Editing a minibinder against an Enterococcus rotai DUF4440 protein

The target is a DUF4440 domain-containing protein from Enterococcus rotai. The site is a set of strands bearing several hydrophobic side chains, bordered by loops rich in charged residues.

Target sequence: MIKQELVTLELKIQQEDVRSDKKQLAQLVHDNYLEFGRSGKVWKKADLLVSDQKIPQLHIQSSEFSVQKVGERSYLVSYLTTEKETGKQTNRCSLWVKEENAWQLLFHEGNDFIEEDKS

The binder has 86 residues and initially meets the site through its first helix and its third and fourth strands.

Starting sequence: MKEITIYYYPTPKPNLKITFPSDKDPKDVLKFLIIFSKLRNLAKKLKIKISFLIDPKGVFVIKLSSKKIDEKLVKKIVKIVKKELK

Predicted complex (target, then binder):
Amino acid sequence: MIKQELVTLELKIQQEDVRSDKKQLAQLVHDNYLEFGRSGKVWKKADLLVSDQKIPQLHIQSSEFSVQKVGERSYLVSYLTTEKETGKQTNRCSLWVKEENAWQLLFHEGNDFIEEDKS
Amino acid sequence: MKEITIYYYPTPKPNLKITFPSDKDPKDVLKFLIIFSKLRNLAKKLKIKISFLIDPKGVFVIKLSSKKIDEKLVKKIVKIVKKELK
């Protein structure tokens, strides 16, 4: 039940219509939100709310969701995104915390798929 | 503040294990994830294998493995961890 709820929320916050709705986005994102992008850029809640950053749904597919309780009110959502055109895969990790009445995203990170060290 | 333990095993294969005993406070979980992200960026630059796992008791574990791991690198990693805990 919590897994389905958090997977739904993770997919919801990726949607263009949600990310364009600053009121809805502000309710889903924790005030102390921190995001590490693949490029090494660091984003905070204020940056997210003024940024026009979008990930088109037709450009990526999310799969292999794993949800793990990591604290009393804290859950880690891990999953894989695949870019449709390139096949490029990114490991994604989100920290969702339940504050009083609502789940809020506290942390998100995307990383290139990690392979074994061959050197 | 939670106690983070760093274990350095120089032989037979050099590896580092970092554990973060969690009282499940969201602020501590965030600090762990920030530390992992910074160590992963360092490991990527040095081409060192890094992973993390959460054991059945909820303990966060970061593992690094490579013949490139030596005492100088361990000291650098300790500095990174200490900076985030401050």

All structures and binding effects described here are computed predictions, and none has been measured. Each candidate edits the binder and is compared with the baseline, the best design so far.

1. What follows from changing phenylalanine 36 to histidine, asparagine 41 to isoleucine and aspartate 70 to threonine? The candidate comes out ahead in the prediction and becomes the baseline. None of the old residues has a steady contact. On the helix, Ile41 now rests against target Gly40 and His36 grazes target Glu109, while Thr70 stays free in its loop. Glycine leaves backbone exposed that isoleucine could usefully cover, but the gain belongs to the three edits together.

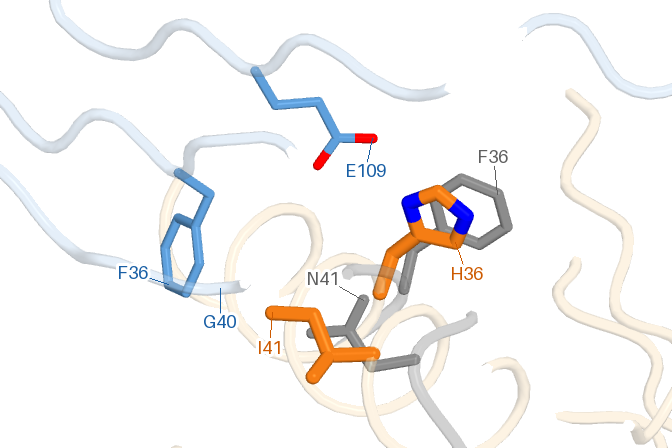
Asparagine 41 to isoleucine and phenylalanine 36 to histidine, with old side chains gray, new ones orange, and target Phe36, Gly40 and Glu109 blue. Each close-up shows one of several predicted models, with close polar atoms joined by dashes; the discussion ignores those that don't recur across predictions.

2. How does the binder fare with isoleucine 34 to methionine and isoleucine 50 to leucine? Predicted affinity falls, so neither edit is kept. Helix residue 34 meets target Leu34 and Phe36 either way, and strand residue 50 has no steady partner in either form. Elsewhere, Lys24 loses its backbone hydrogen bond with target Glu72. Flexible methionine may cost more to hold in place, although the contacts give no clear cause.

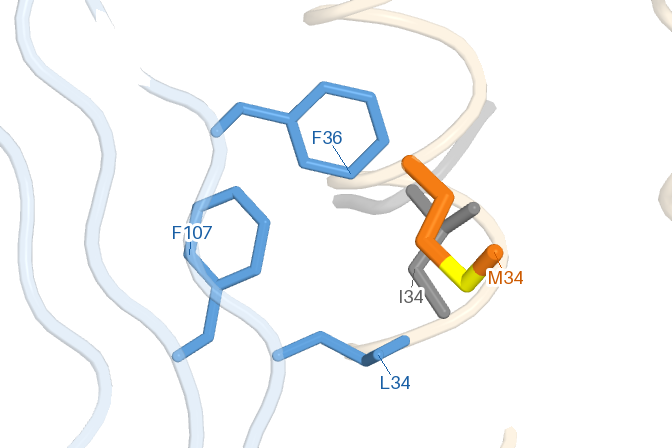
Isoleucine 34 to methionine beside target Leu34, Phe36 and Phe107.

3. What about valine 29 to phenylalanine, serine 37 to leucine and lysine 38 to tryptophan? These edits are predicted to weaken binding greatly and are dropped. In the baseline, Val29 touches target Val70 and Leu95, Ser37 and Lys38 lie against target Phe36, and Ser37 hydrogen-bonds to target Glu109. The candidate cannot be placed reliably, perhaps because three larger side chains crowd the helix off the site.

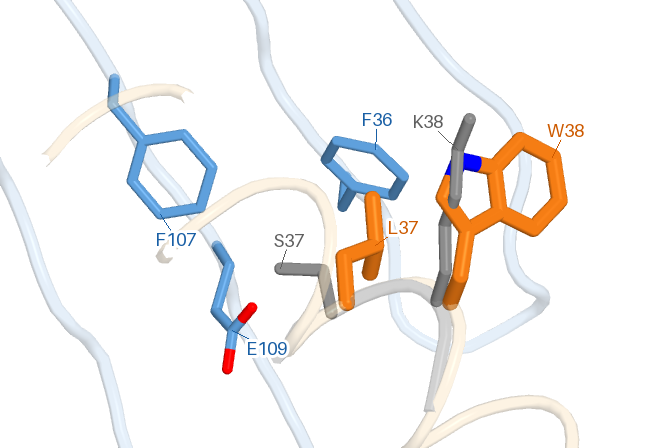
Serine 37 to leucine and lysine 38 to tryptophan, overlaid on the baseline pose near target Phe36, Phe107 and Glu109.

4. Where do lysine 24 to arginine and proline 26 to threonine lead? Predicted affinity rises, and both edits are carried forward. Loop residue 24 trades its backbone bond with target Glu72 for a hydrogen bond to the backbone of target Val70. Helix residue 26 leaves target Arg73 and Val97 to hydrogen-bond with target Ser74, something proline's side chain cannot do. His36 also gains a bond to target Glu109, and Lys44 to the backbone of target Arg38. This wider polar network plausibly explains the gain.

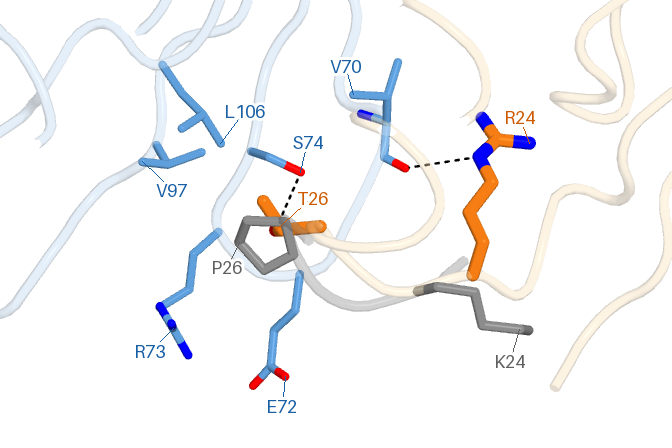
Proline 26 to threonine and lysine 24 to arginine among target Val70, Glu72, Arg73, Ser74 and Val97.

5. What is the effect of phenylalanine 52 to lysine with lysine 63 to leucine? Predicted binding is about the same, and the baseline stays. Strand residue 52 gives up its contact with target Leu76, while residue 63 has no steady partner before or after. The hydrogen bonds from Arg24 and His36 also disappear. The contacts do not explain why these losses cost so little.

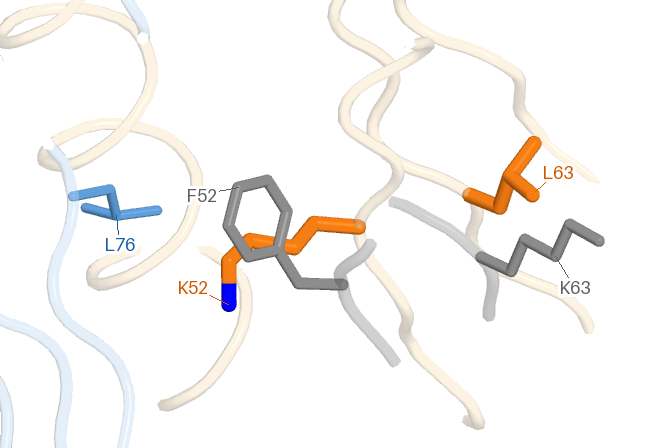
Phenylalanine 52 to lysine and lysine 63 to leucine, shown with target Leu76.

6. How do leucine 33 to valine, lysine 38 to asparagine and isoleucine 41 to valine perform? The candidate underperforms badly in silico and is set aside. Baseline Leu33 reaches target Leu76, Leu95 and Phe107, while Lys38 and Ile41 both meet target Phe36. No dependable bound arrangement emerges after the edits. All three side chains become shorter, which may leave the hydrophobic surface poorly covered.

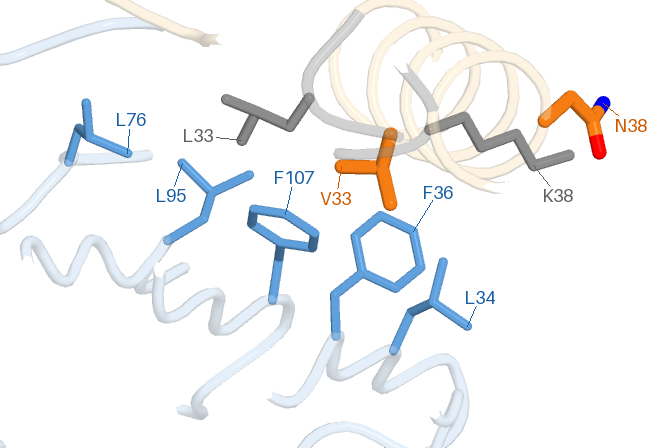
Leucine 33 to valine and lysine 38 to asparagine facing target Phe36, Leu76, Leu95 and Phe107.

7. What happens with arginine 24 to lysine and isoleucine 54 to leucine? The prediction is roughly level, leaving the baseline in place. Lys24 only brushes target Gly71 and Glu72, whereas Arg24 bonds to target Val70. On its strand, Leu54 keeps the contact with target Gln68 and adds a backbone hydrogen bond to it. Loss and gain may cancel, or both may be minor.

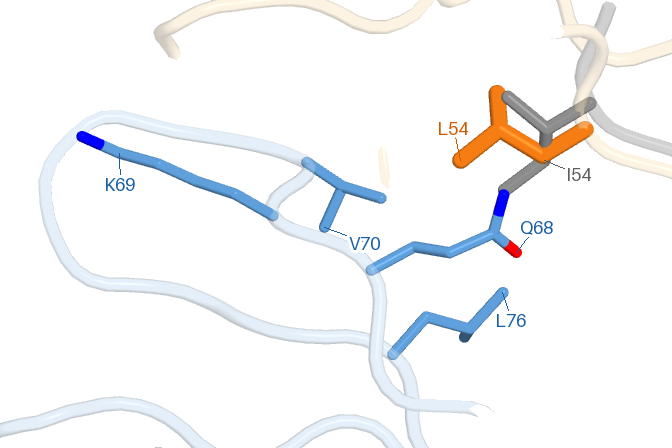
Isoleucine 54 to leucine near target Gln68, Lys69, Val70 and Leu76.

8. What comes of valine 29 to alanine, lysine 49 to arginine and proline 56 to glutamate? Together they are predicted to strengthen binding, and all enter the baseline. Val29 sits against target Val70 and Leu95, but Ala29 only skims the former, and neighbouring Leu30 picks up the latter. Residues 49 and 56 have no steady contact in either form. A smaller residue 29 may let the helix settle better, though that edit is not tested alone.

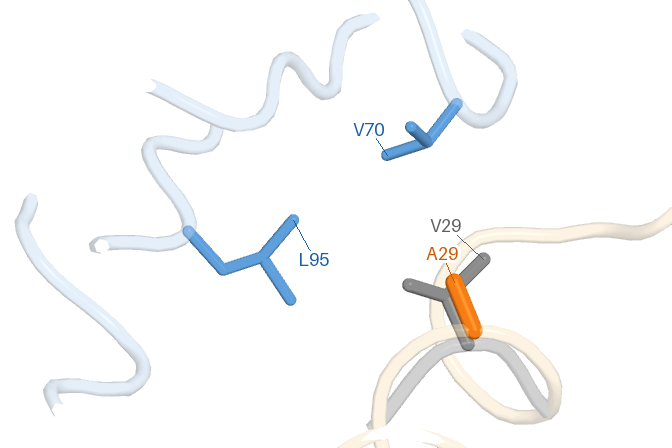
Valine 29 to alanine beside target Val70 and Leu95.

9. How does a candidate with lysine 13 to glutamine, isoleucine 34 to tyrosine and lysine 44 to arginine compare? It comes out behind in the prediction and is not kept. Neutral Gln13 loses the loop's salt bridge to target Glu116. Tyr34 retains target Phe36 but loses target Leu34 and Phe107. Arg44 preserves the salt bridge to target Asp112, yet puts positive charge near target Arg38, whose backbone the lysine bonds to. Any of these could contribute.

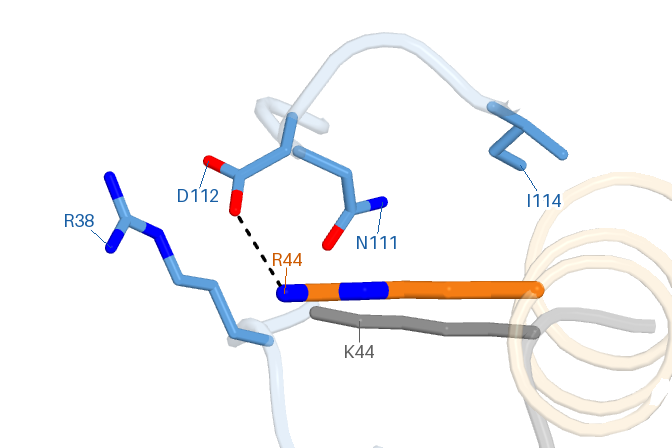
Lysine 44 to arginine among target Arg38, Asn111, Asp112 and Ile114.

10. What do arginine 40 to glutamate, arginine 49 to valine and isoleucine 50 to valine do? Predicted affinity holds about steady, so the baseline remains. Helix residue 40 still touches target Asn111 but loses its bond to the backbone of target Gly37. Val49 gains contact with target Glu116, while residue 50 loses a faint one with target Ile114. Even charge reversal at position 40 is tolerated here, possibly offset by a new backbone bond between Asp25 and target Val70.

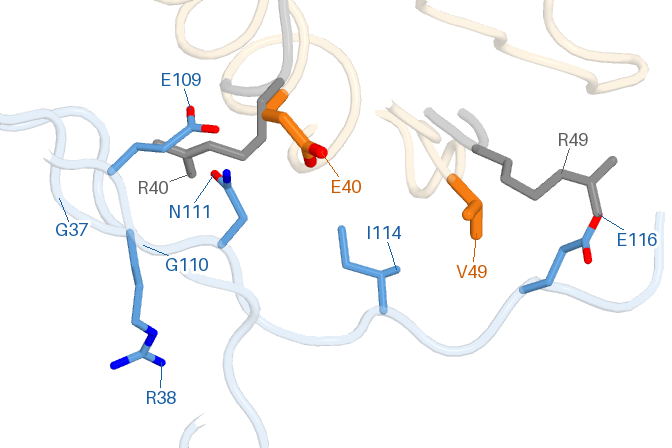
Arginine 40 to glutamate and arginine 49 to valine near target Gly37, Glu109, Asn111 and Glu116.

11. What results from leucine 30 to phenylalanine and isoleucine 54 to methionine? The pair is expected to hurt binding, and the baseline stands. Phe30 keeps target Leu95, Leu106 and Phe107 and adds target Leu34. Met54 keeps target Gln68 and swaps target Leu76 for Val70. Meanwhile Ile41 loses target Phe36, and Arg24 shifts its bond from target Val70 to Glu72. Added contact in one place may be disturbing the fit elsewhere.

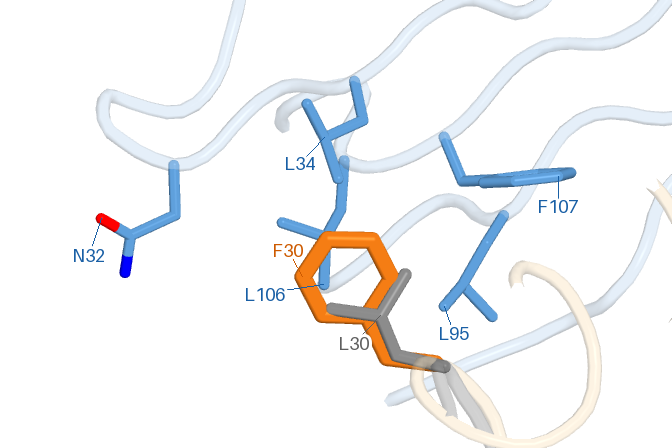
Leucine 30 to phenylalanine among target Asn32, Leu34, Leu95, Leu106 and Phe107.

12. What about arginine 24 to lysine, leucine 30 to isoleucine and histidine 36 to phenylalanine? Predicted affinity falls sharply, and the edits are discarded. Lys24 lacks the bond to target Val70. Ile30 retains only target Phe107, suggesting that branching close to the backbone fits this patch poorly. Binder Phe36 touches target Glu109 but cannot hydrogen-bond through its ring, and Ser37 loses its bond to that glutamate too. Hydrophobic and polar contacts thus erode together.

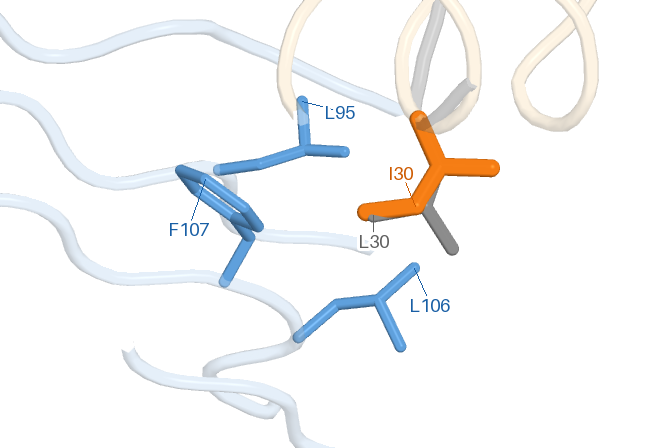
Leucine 30 to isoleucine facing target Leu95, Leu106 and Phe107.

13. How does the helix respond to histidine 36 to tyrosine, serine 37 to threonine and isoleucine 41 to lysine? The candidate finishes far behind in the prediction and is dropped. The edits replace both residues that hydrogen-bond to target Glu109 and put a charge where Ile41 covers target Phe36 and Gly40. Crowding and charge burial are plausible causes, but the modelled complex is too uncertain to show either.

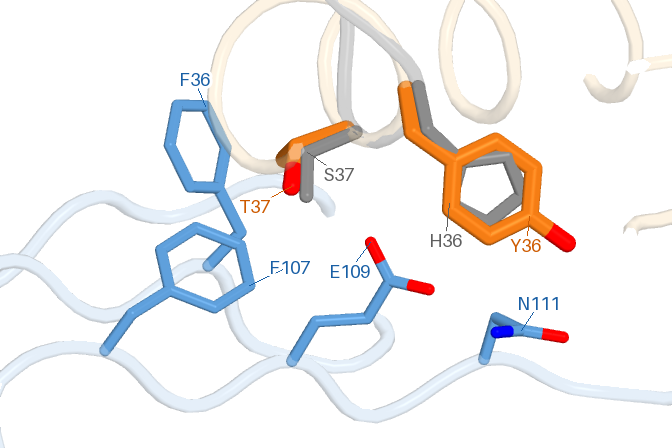
Serine 37 to threonine and histidine 36 to tyrosine, overlaid on the baseline pose near target Phe36, Phe107, Glu109 and Asn111.

14. What follows from histidine 36 to phenylalanine with phenylalanine 60 to valine? This pair is predicted to weaken binding and is not adopted. Residue 36 again exchanges its hydrogen bond to target Glu109 for simple contact. On the fourth strand, the smaller Val60 falls short of target Val70, although binder Phe32 now touches it. The result fits a preference for a hydrogen-bond donor at position 36 without isolating it.

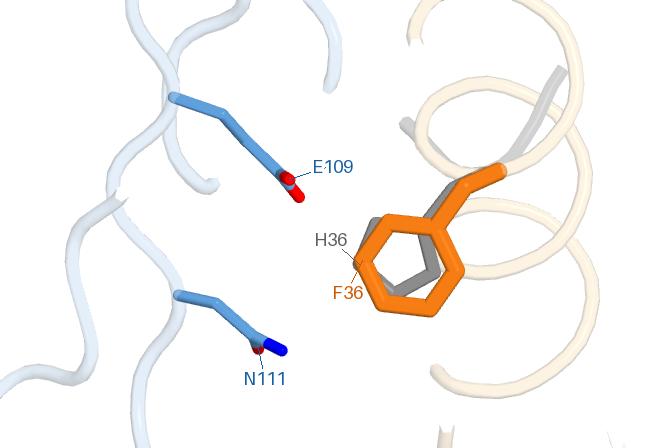
Histidine 36 to phenylalanine beside target Glu109 and Asn111.

15. Where do leucine 30 to aspartate, arginine 40 to asparagine and isoleucine 41 to glutamine lead? They are expected to hurt binding severely, so the baseline stays. Leu30 and Ile41 normally cover hydrophobic residues including target Phe107 and Phe36, while Arg40 reaches target Gly37 and Asn111. The candidate finds no convincing placement. A likely reason is the cost of stripping water from polar groups, especially aspartate, against a nonpolar surface.

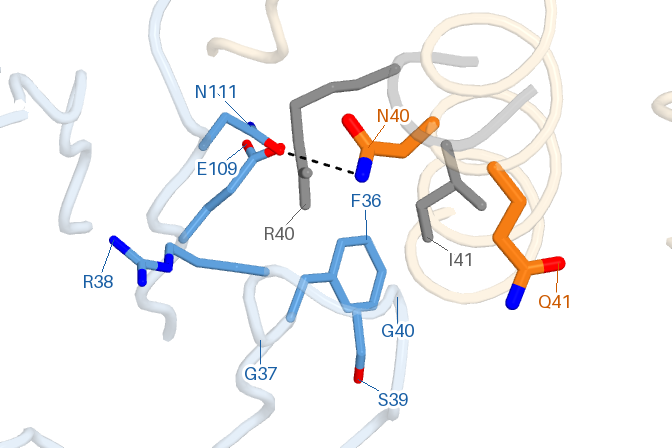
Arginine 40 to asparagine and isoleucine 41 to glutamine near target Phe36, Gly37, Gly40 and Asn111.

16. What is the effect of leucine 30 to tryptophan, leucine 33 to proline and arginine 40 to glutamine? In silico the candidate underperforms by a wide margin, and nothing is kept. Both baseline leucines lie against target Leu95 and Phe107, and Arg40 bonds to target Gly37. The new complex is too uncertain to assign contacts. Tryptophan may be too bulky, and proline, lacking a backbone amide hydrogen, may disrupt the helix.

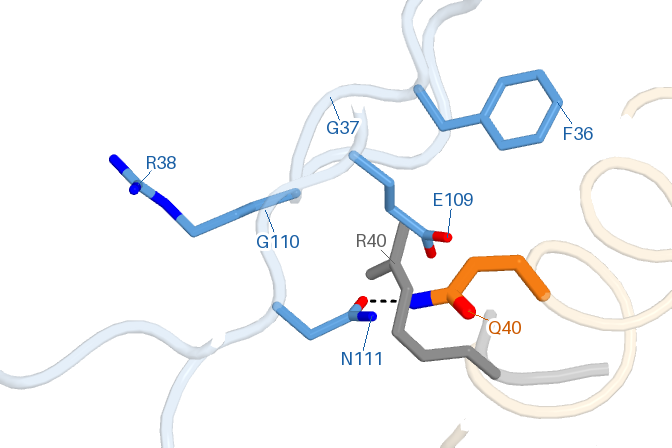
Arginine 40 to glutamine among target Gly37, Arg38, Glu109 and Asn111.

17. How do proline 21 to leucine, leucine 30 to phenylalanine and isoleucine 54 to methionine perform? The candidate outperforms the baseline in silico and replaces it. Phe30 keeps target Leu106 and Phe107, adds target Asn32 and Leu34, and leaves target Leu95 to Ala29. Met54 moves from target Leu76 to Val70 and makes a backbone hydrogen bond to target Gln68, while Thr26 loses its bond to target Ser74. Only the edit at position 21 distinguishes this from candidate 11. That second-strand residue has no steady target contact in either form, so its effect is presumably indirect.

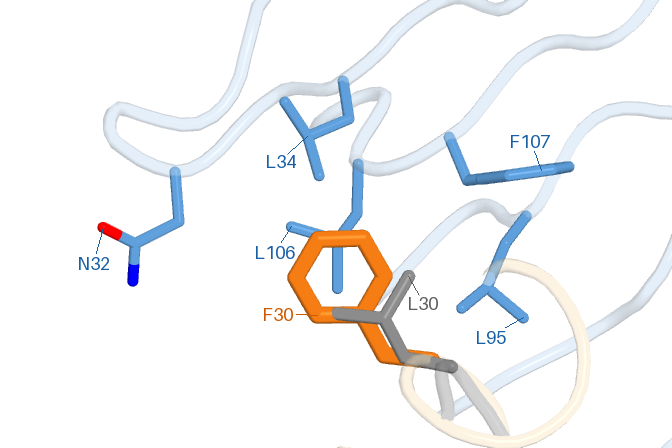
Leucine 30 to phenylalanine, shown with target Asn32, Leu34, Leu95, Leu106 and Phe107.

18. What happens with phenylalanine 30 to leucine, leucine 33 to aspartate and arginine 49 to asparagine? Predicted affinity drops steeply, and the baseline is retained. There, Phe30 and Leu33 share target Phe107, and Arg49 touches target Glu116; the candidate has no reliable bound position. Earlier baselines accommodate Leu30, so suspicion falls mainly on Asp33, whose charge would face target Leu76, Leu95 and Phe107, though the edits are not separated.

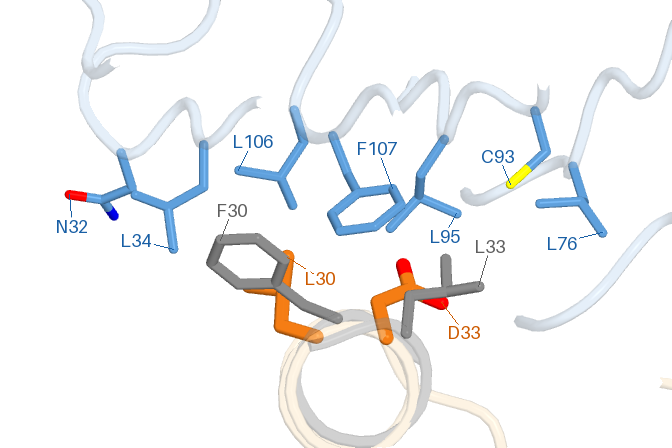
Leucine 33 to aspartate and phenylalanine 30 to leucine, overlaid on the baseline pose near target Leu34, Leu76, Leu95, Leu106 and Phe107.

The best design overall is candidate 17, which also carries the edits of candidates 1, 4 and 8. It comes out far ahead of the starting design in the prediction, with a confidently modelled interface.

Final sequence: MKEITIYYYPTPKPNLKITFLSDRDTKDAFKFLIIHSKLRILAKKLKIRISFLMDEKGVFVIKLSSKKITEKLVKKIVKIVKKELK

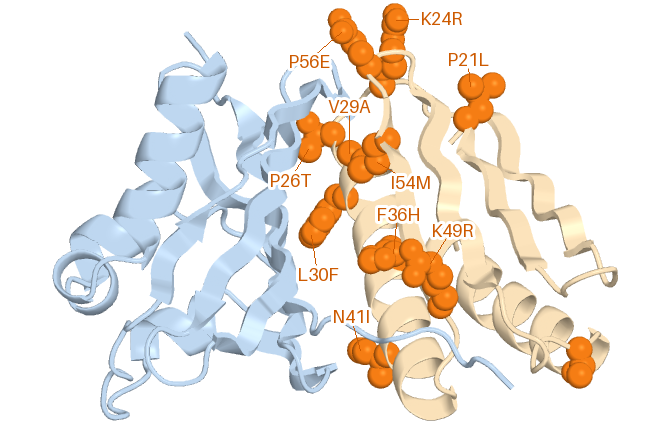
The whole final complex, with the target pale blue, the binder pale orange and side chains that differ from the start as orange spheres.

The predictions favor a helix that lays hydrophobic side chains across target Leu34, Phe36, Leu76, Leu95, Leu106 and Phe107. On the binder, that means leucine at 33, isoleucine at 34 and 41, and leucine or phenylalanine at 30, depending on the surrounding sequence. Small alanine suits position 29, while Met54 and Phe60 cover target Val70 from the strands.

Around that core, they favor polar partners: His36 and Ser37 for target Glu109, Lys44 for target Asp112 and the backbone of target Arg38, and Lys13 for target Glu116. Binder positions 24, 40 and 52 appear more forgiving.

The predictions disfavor combinations that put charged or polar residues at binder positions 30, 33 or 41, shorten Leu33 or replace it with proline, enlarge Ile34 or Ser37, or remove the hydrogen-bond donor at 36. Because every candidate combines edits, these preferences for single positions remain inferences.